# A nanobody against a GIY-YIG nuclease family protein

This site posed a problem of mixed chemistry. The target, a GIY-YIG nuclease family protein from Actinomycetota, presented helical tryptophan and leucine side chains beside strands bearing tyrosines and opposite charges. A nanobody had to cover the greasy surface without leaving charged groups stranded.

Target sequence: MRIRSIRPEFWEAGEIDPRDLQSFKRFETAPPGQEFLYRLYGEEMELLYVGITWNPFARWTAHSRKHDWWDQVSHVDIYLCANERAARELETWCIKSLYPRHNKHQRKGWRA

Starting nanobody: EVQLVESGGGLVQAGGSLRLSCVASGITNPLRFAAWYRQPPGNERDWVATIELGSTYYADSVKGRFTVSRDNAKNTLYLQMNSLEPEDTATYYCWDFLRNIWGQGTLVTVSS

Backbone model:
């Protein structure tokens, strides 16, 4: 599956190919002390996964190696949060309110 | 320097309406991911409504009665509250998820 859209707060959608992870190098790391919140969607905009990371390229590379559902990803939202706490609070709200398919909903294990 | 200031609270009879405002100052970017929370007297903070770029979300207790909206030109978040009930009595806070900042709150009292 190709990623068809990215809505970064600070970036325009570029030429991103989910089968070519090097195309993700356009996502620089977060400034020190900050983190991104990202959301991964399927082709019909079903929410697949919510996560936080300071380094999207490394994190998404890990997803692609670990999870079969990575091949379903077609759309991505990405937001730069002011700090790790902001990212964690937003991640928590997204998981509890939007029910991403592949995040764990266990009482203590939803962040892995 | 960045501040959120709520206004529009007051005393209203059950069945009435109020519109709350949350003005963001000290920022150049709009409120892109923000929410209203409320704290009833003597209770914990409860989520009310969230607005992001194109979507709005509501707690079950306020669906159909409350509407969250945003005016990006004014850096202002609104909460339109209709069909108010005594159980809506609370201090209402706006929150910027991305910056992890709260407003000071505005008190809403709904009398029967």
């Amino acid at each position: 599956m190709r990623i068809r859209s990215i809505r970064p707060e600070f970036w325009e959608a570029g030429e991103i190919d989910p089968r070519d992870l090097q195309s993700f190098k356009r996502f620089e790391t977060a400034p020190p002390g900050q983190e991104f919140l990202y959301r991964l969607y399927g082709e019909e905009m079903e929410l697949l996964y919510v996560g936080i990371t300071w380094n999207p390229f490394a994190r998404w590379t890990a997803h692609s190696r670990k999870h079969d559902w990575w091949d379903q990803v077609s759309h991505v939202d990405i937001y730069l949060c002011a700090n790790e706490r902001a990212a964690r609070e937003l991640e928590t709200w997204c998981i509890k309110s939007l029910y991403p398919r592949h995040n764990k909903h266990q009482r203590k294990g939803w962040r892995a | 320097e960045v501040q959120l200031v709520e206004s529009g609270g007051g005393l209203v009879q059950a069945g009435g309406s109020l519109r709350l405002s949350c003005v963001a100052s000290g920022i150049t970017n709009p409120l892109r991911f923000a929410a209203w929370y409320r704290q009833p007297p003597g209770n914990e903070r409860d989520w009310v409504a969230t607005i992001e770029l194109g979507s709005t979300y509501y707690a079950d207790s306020v669906k159909g009665r409350f509407t969250v909206s945003r005016d990006n030109a004014k850096n202002t978040l609104y909460l339109q509250m209709n069909s108010l009930e005594p159980e809506d009595t609370a201090t209402y806070y706006c929150w910027d998820f991305l910056r992890n900042i709260w407003g000071q709150g505005t008190l809403v009292t709904v009398s029967s």

All structures and binding changes came from a model's predictions, not from measurements. Numbering runs sequentially along each chain rather than following an antibody scheme, and every mutation is in the binder.

At the start, binder F33, W47, T50, Y57 and F97 surrounded target W93. Binder R32 and E52 formed salt bridges with target E9 and R39, respectively, and binder L98 made a backbone hydrogen bond with target A82.

## Y57H and F97Y

Next to the starting design, the Y57H/F97Y variant was predicted to bind far worse. In CDR2, Y57 had lain against target W93 and L98, while F97 in CDR3 had covered target L90 and W93. Both replacements were more polar, perhaps a poor match for this patch, but no reliable pose emerged to separate their effects.

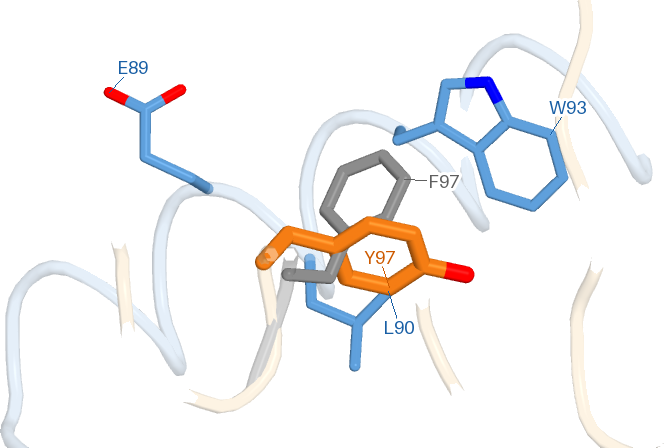
F97Y overlaid on the earlier pose near target E89, L90 and W93, with the old side chain gray, the new one orange and target residues blue. Here and below, any dashes link polar atoms that lie close in one sampled model; the text goes by what most predictions agree on, which may be fewer bonds.

## N29S, F33I, T50G and E52Y

The expected effect of N29S, F33I, T50G and E52Y on affinity was negligible. The binder docked differently, with I33 against target I6 and W93, Y52 against target R7, and S29 grazing the helix. The salt bridge from E52 and the hydrogen bond from T50 disappeared. Since the tie involved another pose, it said little about the original contacts.

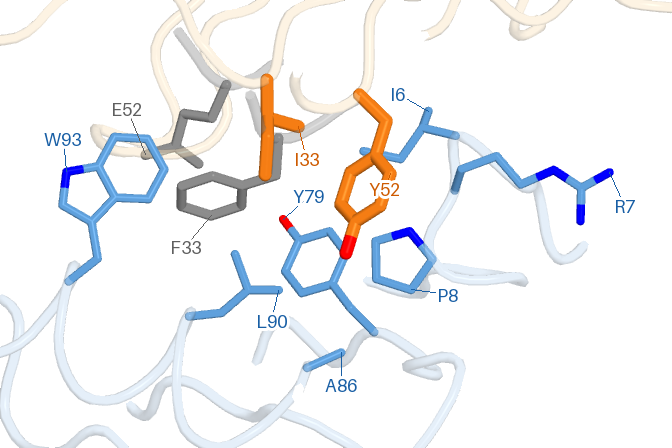
F33I and E52Y with target residues including I6, R7, Y79 and W93.

## F33R

All told, the F33R variant was predicted to bind much more weakly. This CDR1 phenylalanine had nestled among target Y79, L90 and W93. The model could not place the variant with confidence, but burying a charge among those hydrophobic groups would plausibly be costly.

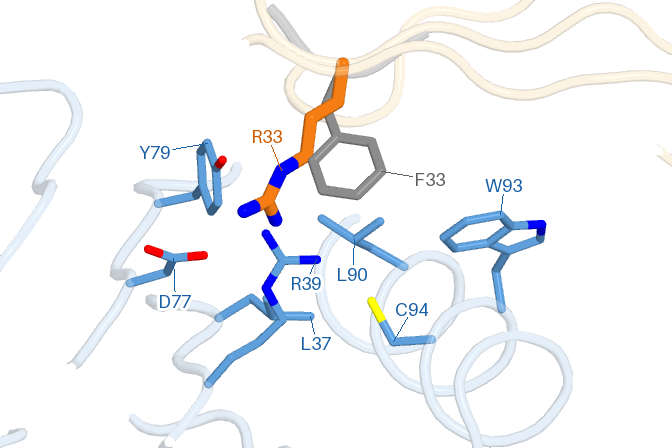
F33R overlaid on the earlier pose near target Y79, L90 and W93.

## G54R and R99S

One would expect the G54R/R99S variant to bind more tightly than the running best, and both mutations were carried forward. G54 in CDR2 had made no lasting contact. Arginine reached target Y41 and M45 and formed a salt bridge with target D77, despite the like charge of target R39 nearby. Position 99 only brushed target A82 either way, so R54 seemed the likelier contributor, although it was not tested alone.

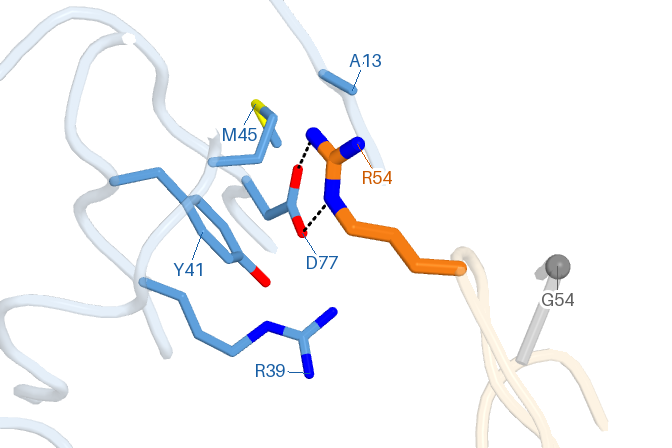
G54R with target R39, Y41, M45 and D77.

## N29K and N100K

After N29K and N100K, the modelled hold on the target was far looser than that of the running best. N29 had rested on target E9 and F10, and N100 on target A86. Lysine might have been too long or too charged at either position, but without a trustworthy pose the cause stayed open.

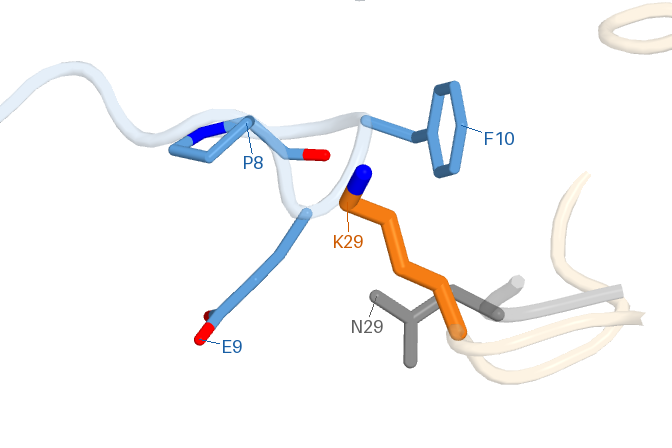
N29K overlaid on the earlier pose near target P8, E9 and F10.

## T28I, T50F, E52S and F97I

Next to the running best, the T28I/T50F/E52S/F97I variant was predicted to bind far worse. T28 had been free of steady contacts, but the other mutations enlarged a residue against target W93, removed the acid paired with target R39, and took a ring off target L90 and W93. Any of these could have mattered, and no dependable pose was found.

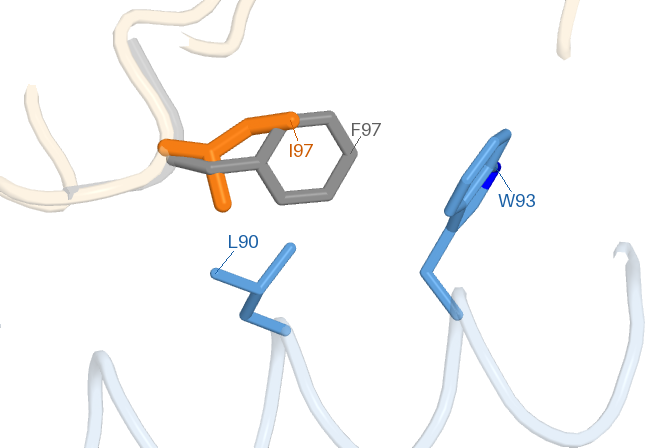
F97I overlaid on the earlier pose near target L90 and W93.

## F33A, R54Y, S99I and N100V

The computed effect of F33A, R54Y, S99I and N100V on affinity was strongly detrimental. The pose shifted. A33 retained only target Y79 from the phenylalanine's partners, and Y54 merely skimmed target R4, with no bridge to target D77. I99 stayed peripheral, while V100 met target R85 and A86. The losses at 33 and 54 offered the most plausible explanation.

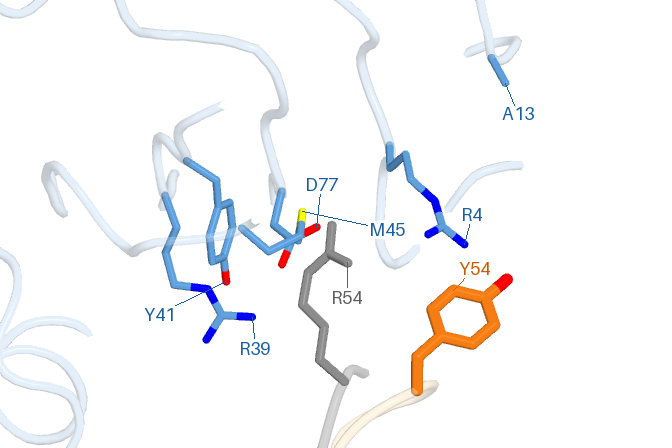
R54Y with target residues including R4, R39, Y41 and D77.

## T28D, L53I, R54G and Y57E

All told, the T28D/L53I/R54G/Y57E variant was predicted to bind much more weakly. It adopted another pose, in which D28, I53 and G54 had no stable partners. L53 had previously leaned on target W11 and Y79. E57 paired with target R7, apparently a poor trade for the tyrosine's packing and the salt bridge from R54.

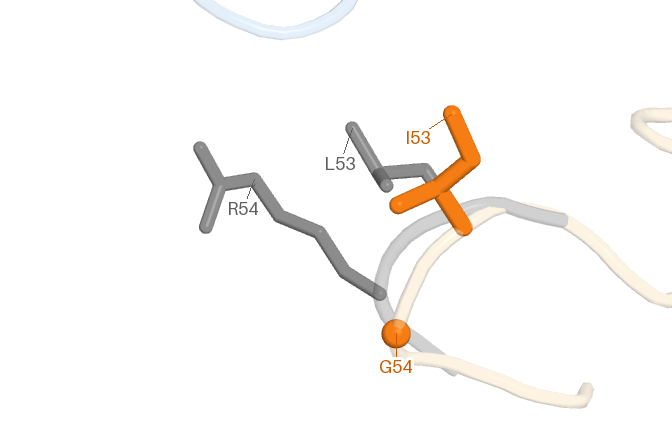
R54G and L53I, with the old binder overlaid on the new pose and no target residue close enough to draw.

## P30G, L53I, S55G and S99R

One would expect the P30G/L53I/S55G/S99R variant to bind about as tightly as the running best, which was retained. Positions 30 and 55 stayed out of contact, I53 only grazed target R39 and Y79, and R99 touched the target lightly. Binder R32 gained packing on target F10 while binder R54 and W95 lost some of theirs, changes that may have offset each other.

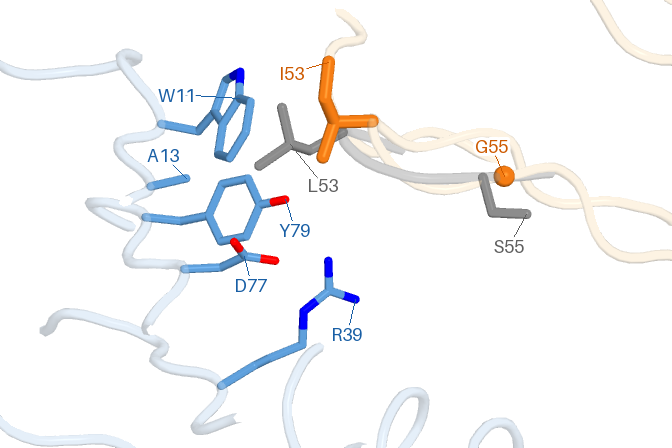
L53I and S55G with target residues including W11, R39 and Y79.

## F33V and L53I

After F33V and L53I, the predicted grip was looser than that of the running best. V33 kept target Y79 but no longer reached target L90, W93 or C94. I53 moved to target E9, and binder R54 lost some packing. L53I had been tolerated in the preceding combination, which suggested, without proving, that valine was too short at 33.

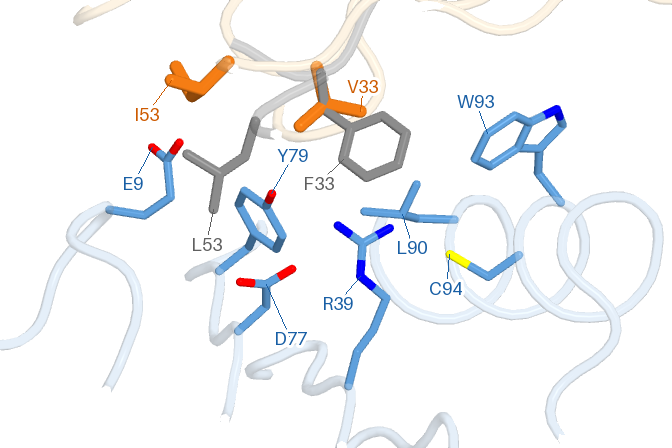
F33V and L53I with target residues including E9, Y79, L90 and W93.

## N100G

Next to the running best, the N100G variant was predicted to bind better, and it became the new running best. Asparagine in CDR3 had pressed against target A86, whereas glycine scarcely touched it, and binder L53 lost its packing on target Y79. Reduced contact did not explain the gain. Glycine may have relieved crowding or eased the loop's backbone.

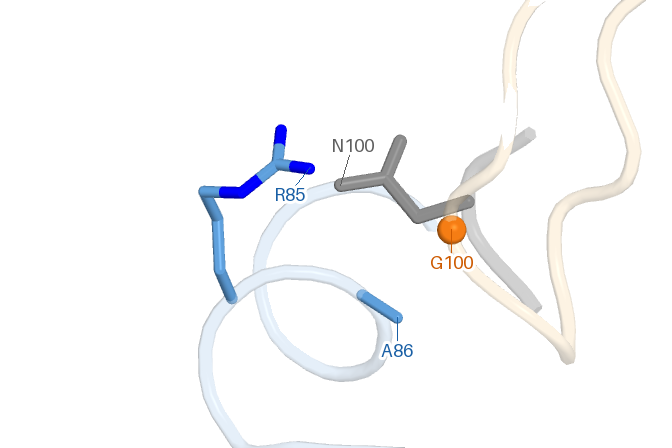
N100G with target R85 and A86.

## F33I

No appreciable effect on affinity was expected from F33I, and it was not kept. Isoleucine held target Y79 and L90 but gave up target W93. Binder T50 gained a hydrogen bond to that tryptophan, and binder R32 exchanged its bridge with target E9 for packing on target F10. A sufficiently large aliphatic group could apparently stand in for the ring.

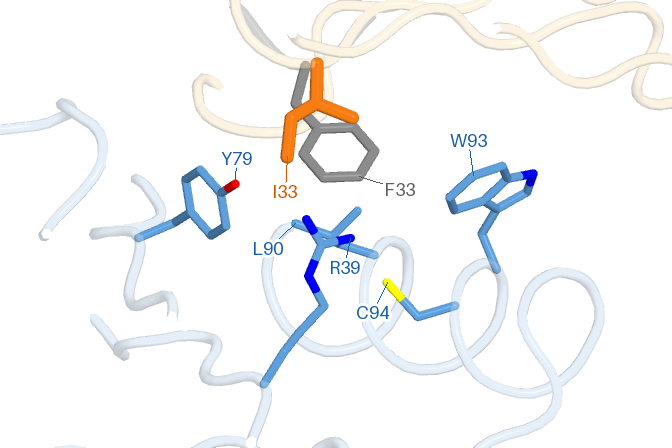
F33I with target residues including Y79, L90 and W93.

## F97V

All told, the F97V variant was predicted to bind much more weakly. Phenylalanine had spanned target E89, L90 and W93, while valine reached only L90. A new hydrogen bond between binder E52 and target Y79 did not compensate. This single mutation suggested a need for a broad nonpolar ring, consistent with the earlier losses in variants containing F97I or the more polar F97Y.

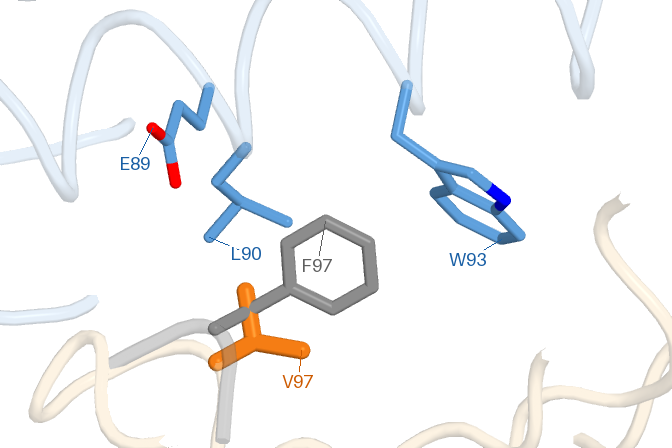
F97V with target E89, L90 and W93.

## F33I, A34V, S55G and S99R

One would expect the F33I/A34V/S55G/S99R variant to bind more tightly than the running best, and all four mutations were carried forward. I33 again met target Y79 and L90, V34 and G55 made no persistent contact, and R99 just brushed target A82. Binder R32 lost its bridge to target E9. These contacts did not account for the gain. Only A34V was new to the series, and it might have steadied the binder internally, but it was never isolated.

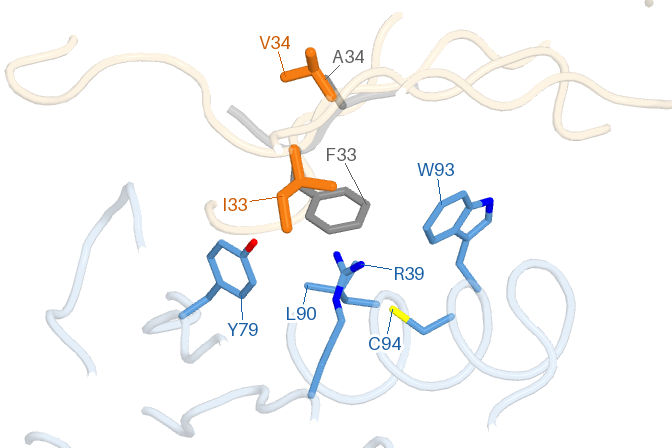
F33I and A34V with target residues including Y79, L90 and W93.

## G100N

After G100N, the modelled hold was looser than that of the running best. Restoring asparagine restored packing against target A86. This mirrored N100G in a different background and strengthened the inference that a side chain here cost more than its contact returned.

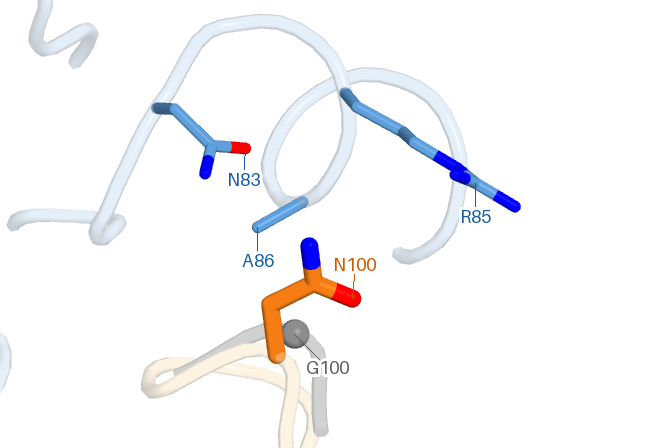
G100N with target N83, R85 and A86.

## N29S and L98I

Next to the running best, the N29S/L98I variant was predicted to bind equally well, and it was not adopted. S29 gained a hydrogen bond to the backbone of target E9. Binder I98 preserved the packing on target Y79 and the backbone bond to target A82, and added target C81. The extra contacts brought no evident benefit.

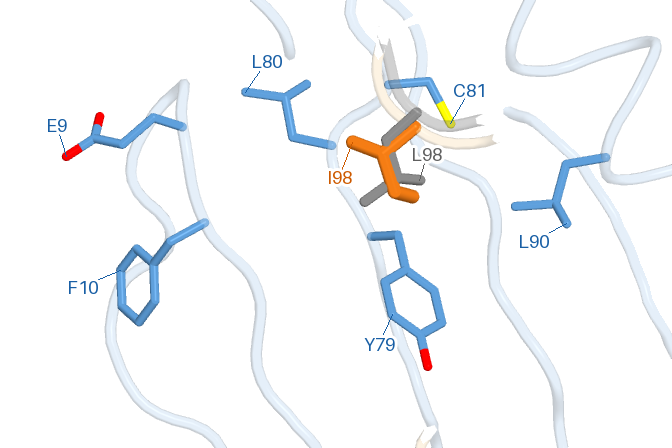
L98I with target residues including Y79, L80 and C81.

## T50S, L53T, L98T and R99N

The computed effect of T50S, L53T, L98T and R99N on affinity was detrimental. S50 and T53 gained hydrogen bonds to target W93 and Y79, respectively, while N99 made only glancing contacts. Binder T98 kept the backbone bond but packed on target C81 instead of Y79. Polar contacts may have been a poor substitute for hydrophobic cover, though no single mutation could be blamed.

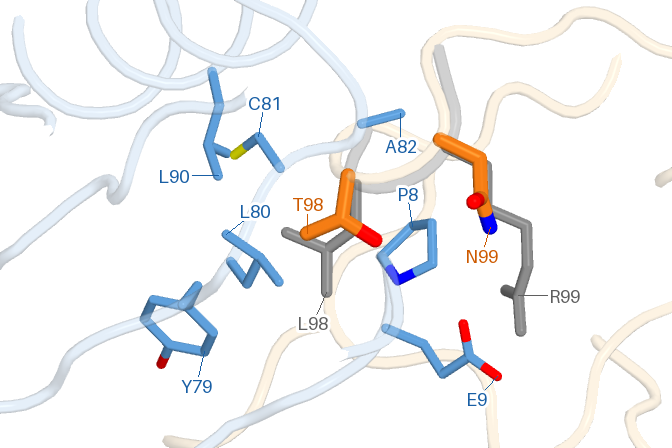
L98T and R99N with target residues including E9, Y79, C81 and A82.

## The resulting design

The best design overall carried F33I, A34V, G54R, S55G and N100G, with position 99 back at arginine. It was predicted to bind far better than the start, and its interface was modelled with confidence.

Final nanobody: EVQLVESGGGLVQAGGSLRLSCVASGITNPLRIVAWYRQPPGNERDWVATIELRGTYYADSVKGRFTVSRDNAKNTLYLQMNSLEPEDTATYYCWDFLRGIWGQGTLVTVSS

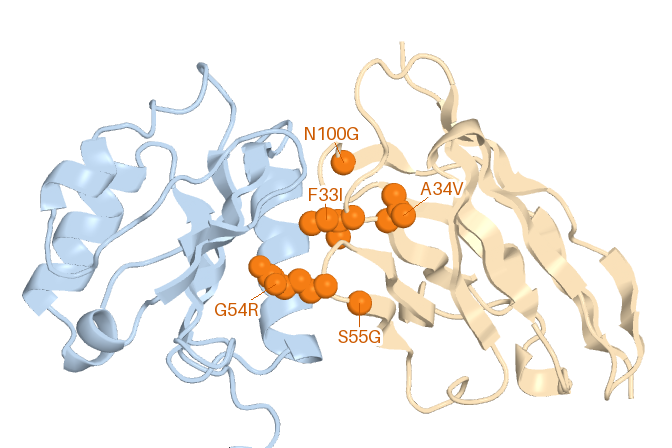
The whole final complex, with the target pale blue, the binder pale orange and side chains that differ from the start as orange spheres.

## What this target wants from a binder

The predictions favored hydrophobic cover over target Y79, L90 and W93. Binder position 97 did best as phenylalanine, and position 33 accepted phenylalanine or isoleucine. Binder W47, T50 and Y57 completed the packing around target W93, and binder W95 lay against target E89. At binder position 98, leucine or isoleucine covered target Y79 while the backbone bonded to target A82.

Beside this patch, the favored designs matched charges, pairing binder E52 with target R39 and binder R54 with target D77, although neither pair was tested in isolation. Near target A86, the predictions preferred glycine at binder position 100.

They argued most directly against arginine at binder position 33, valine at 97 and asparagine at 100, and less directly against small residues at 33 or more polar ones at 57, 97 and 98. Added contacts alone were no guide to stronger predicted binding.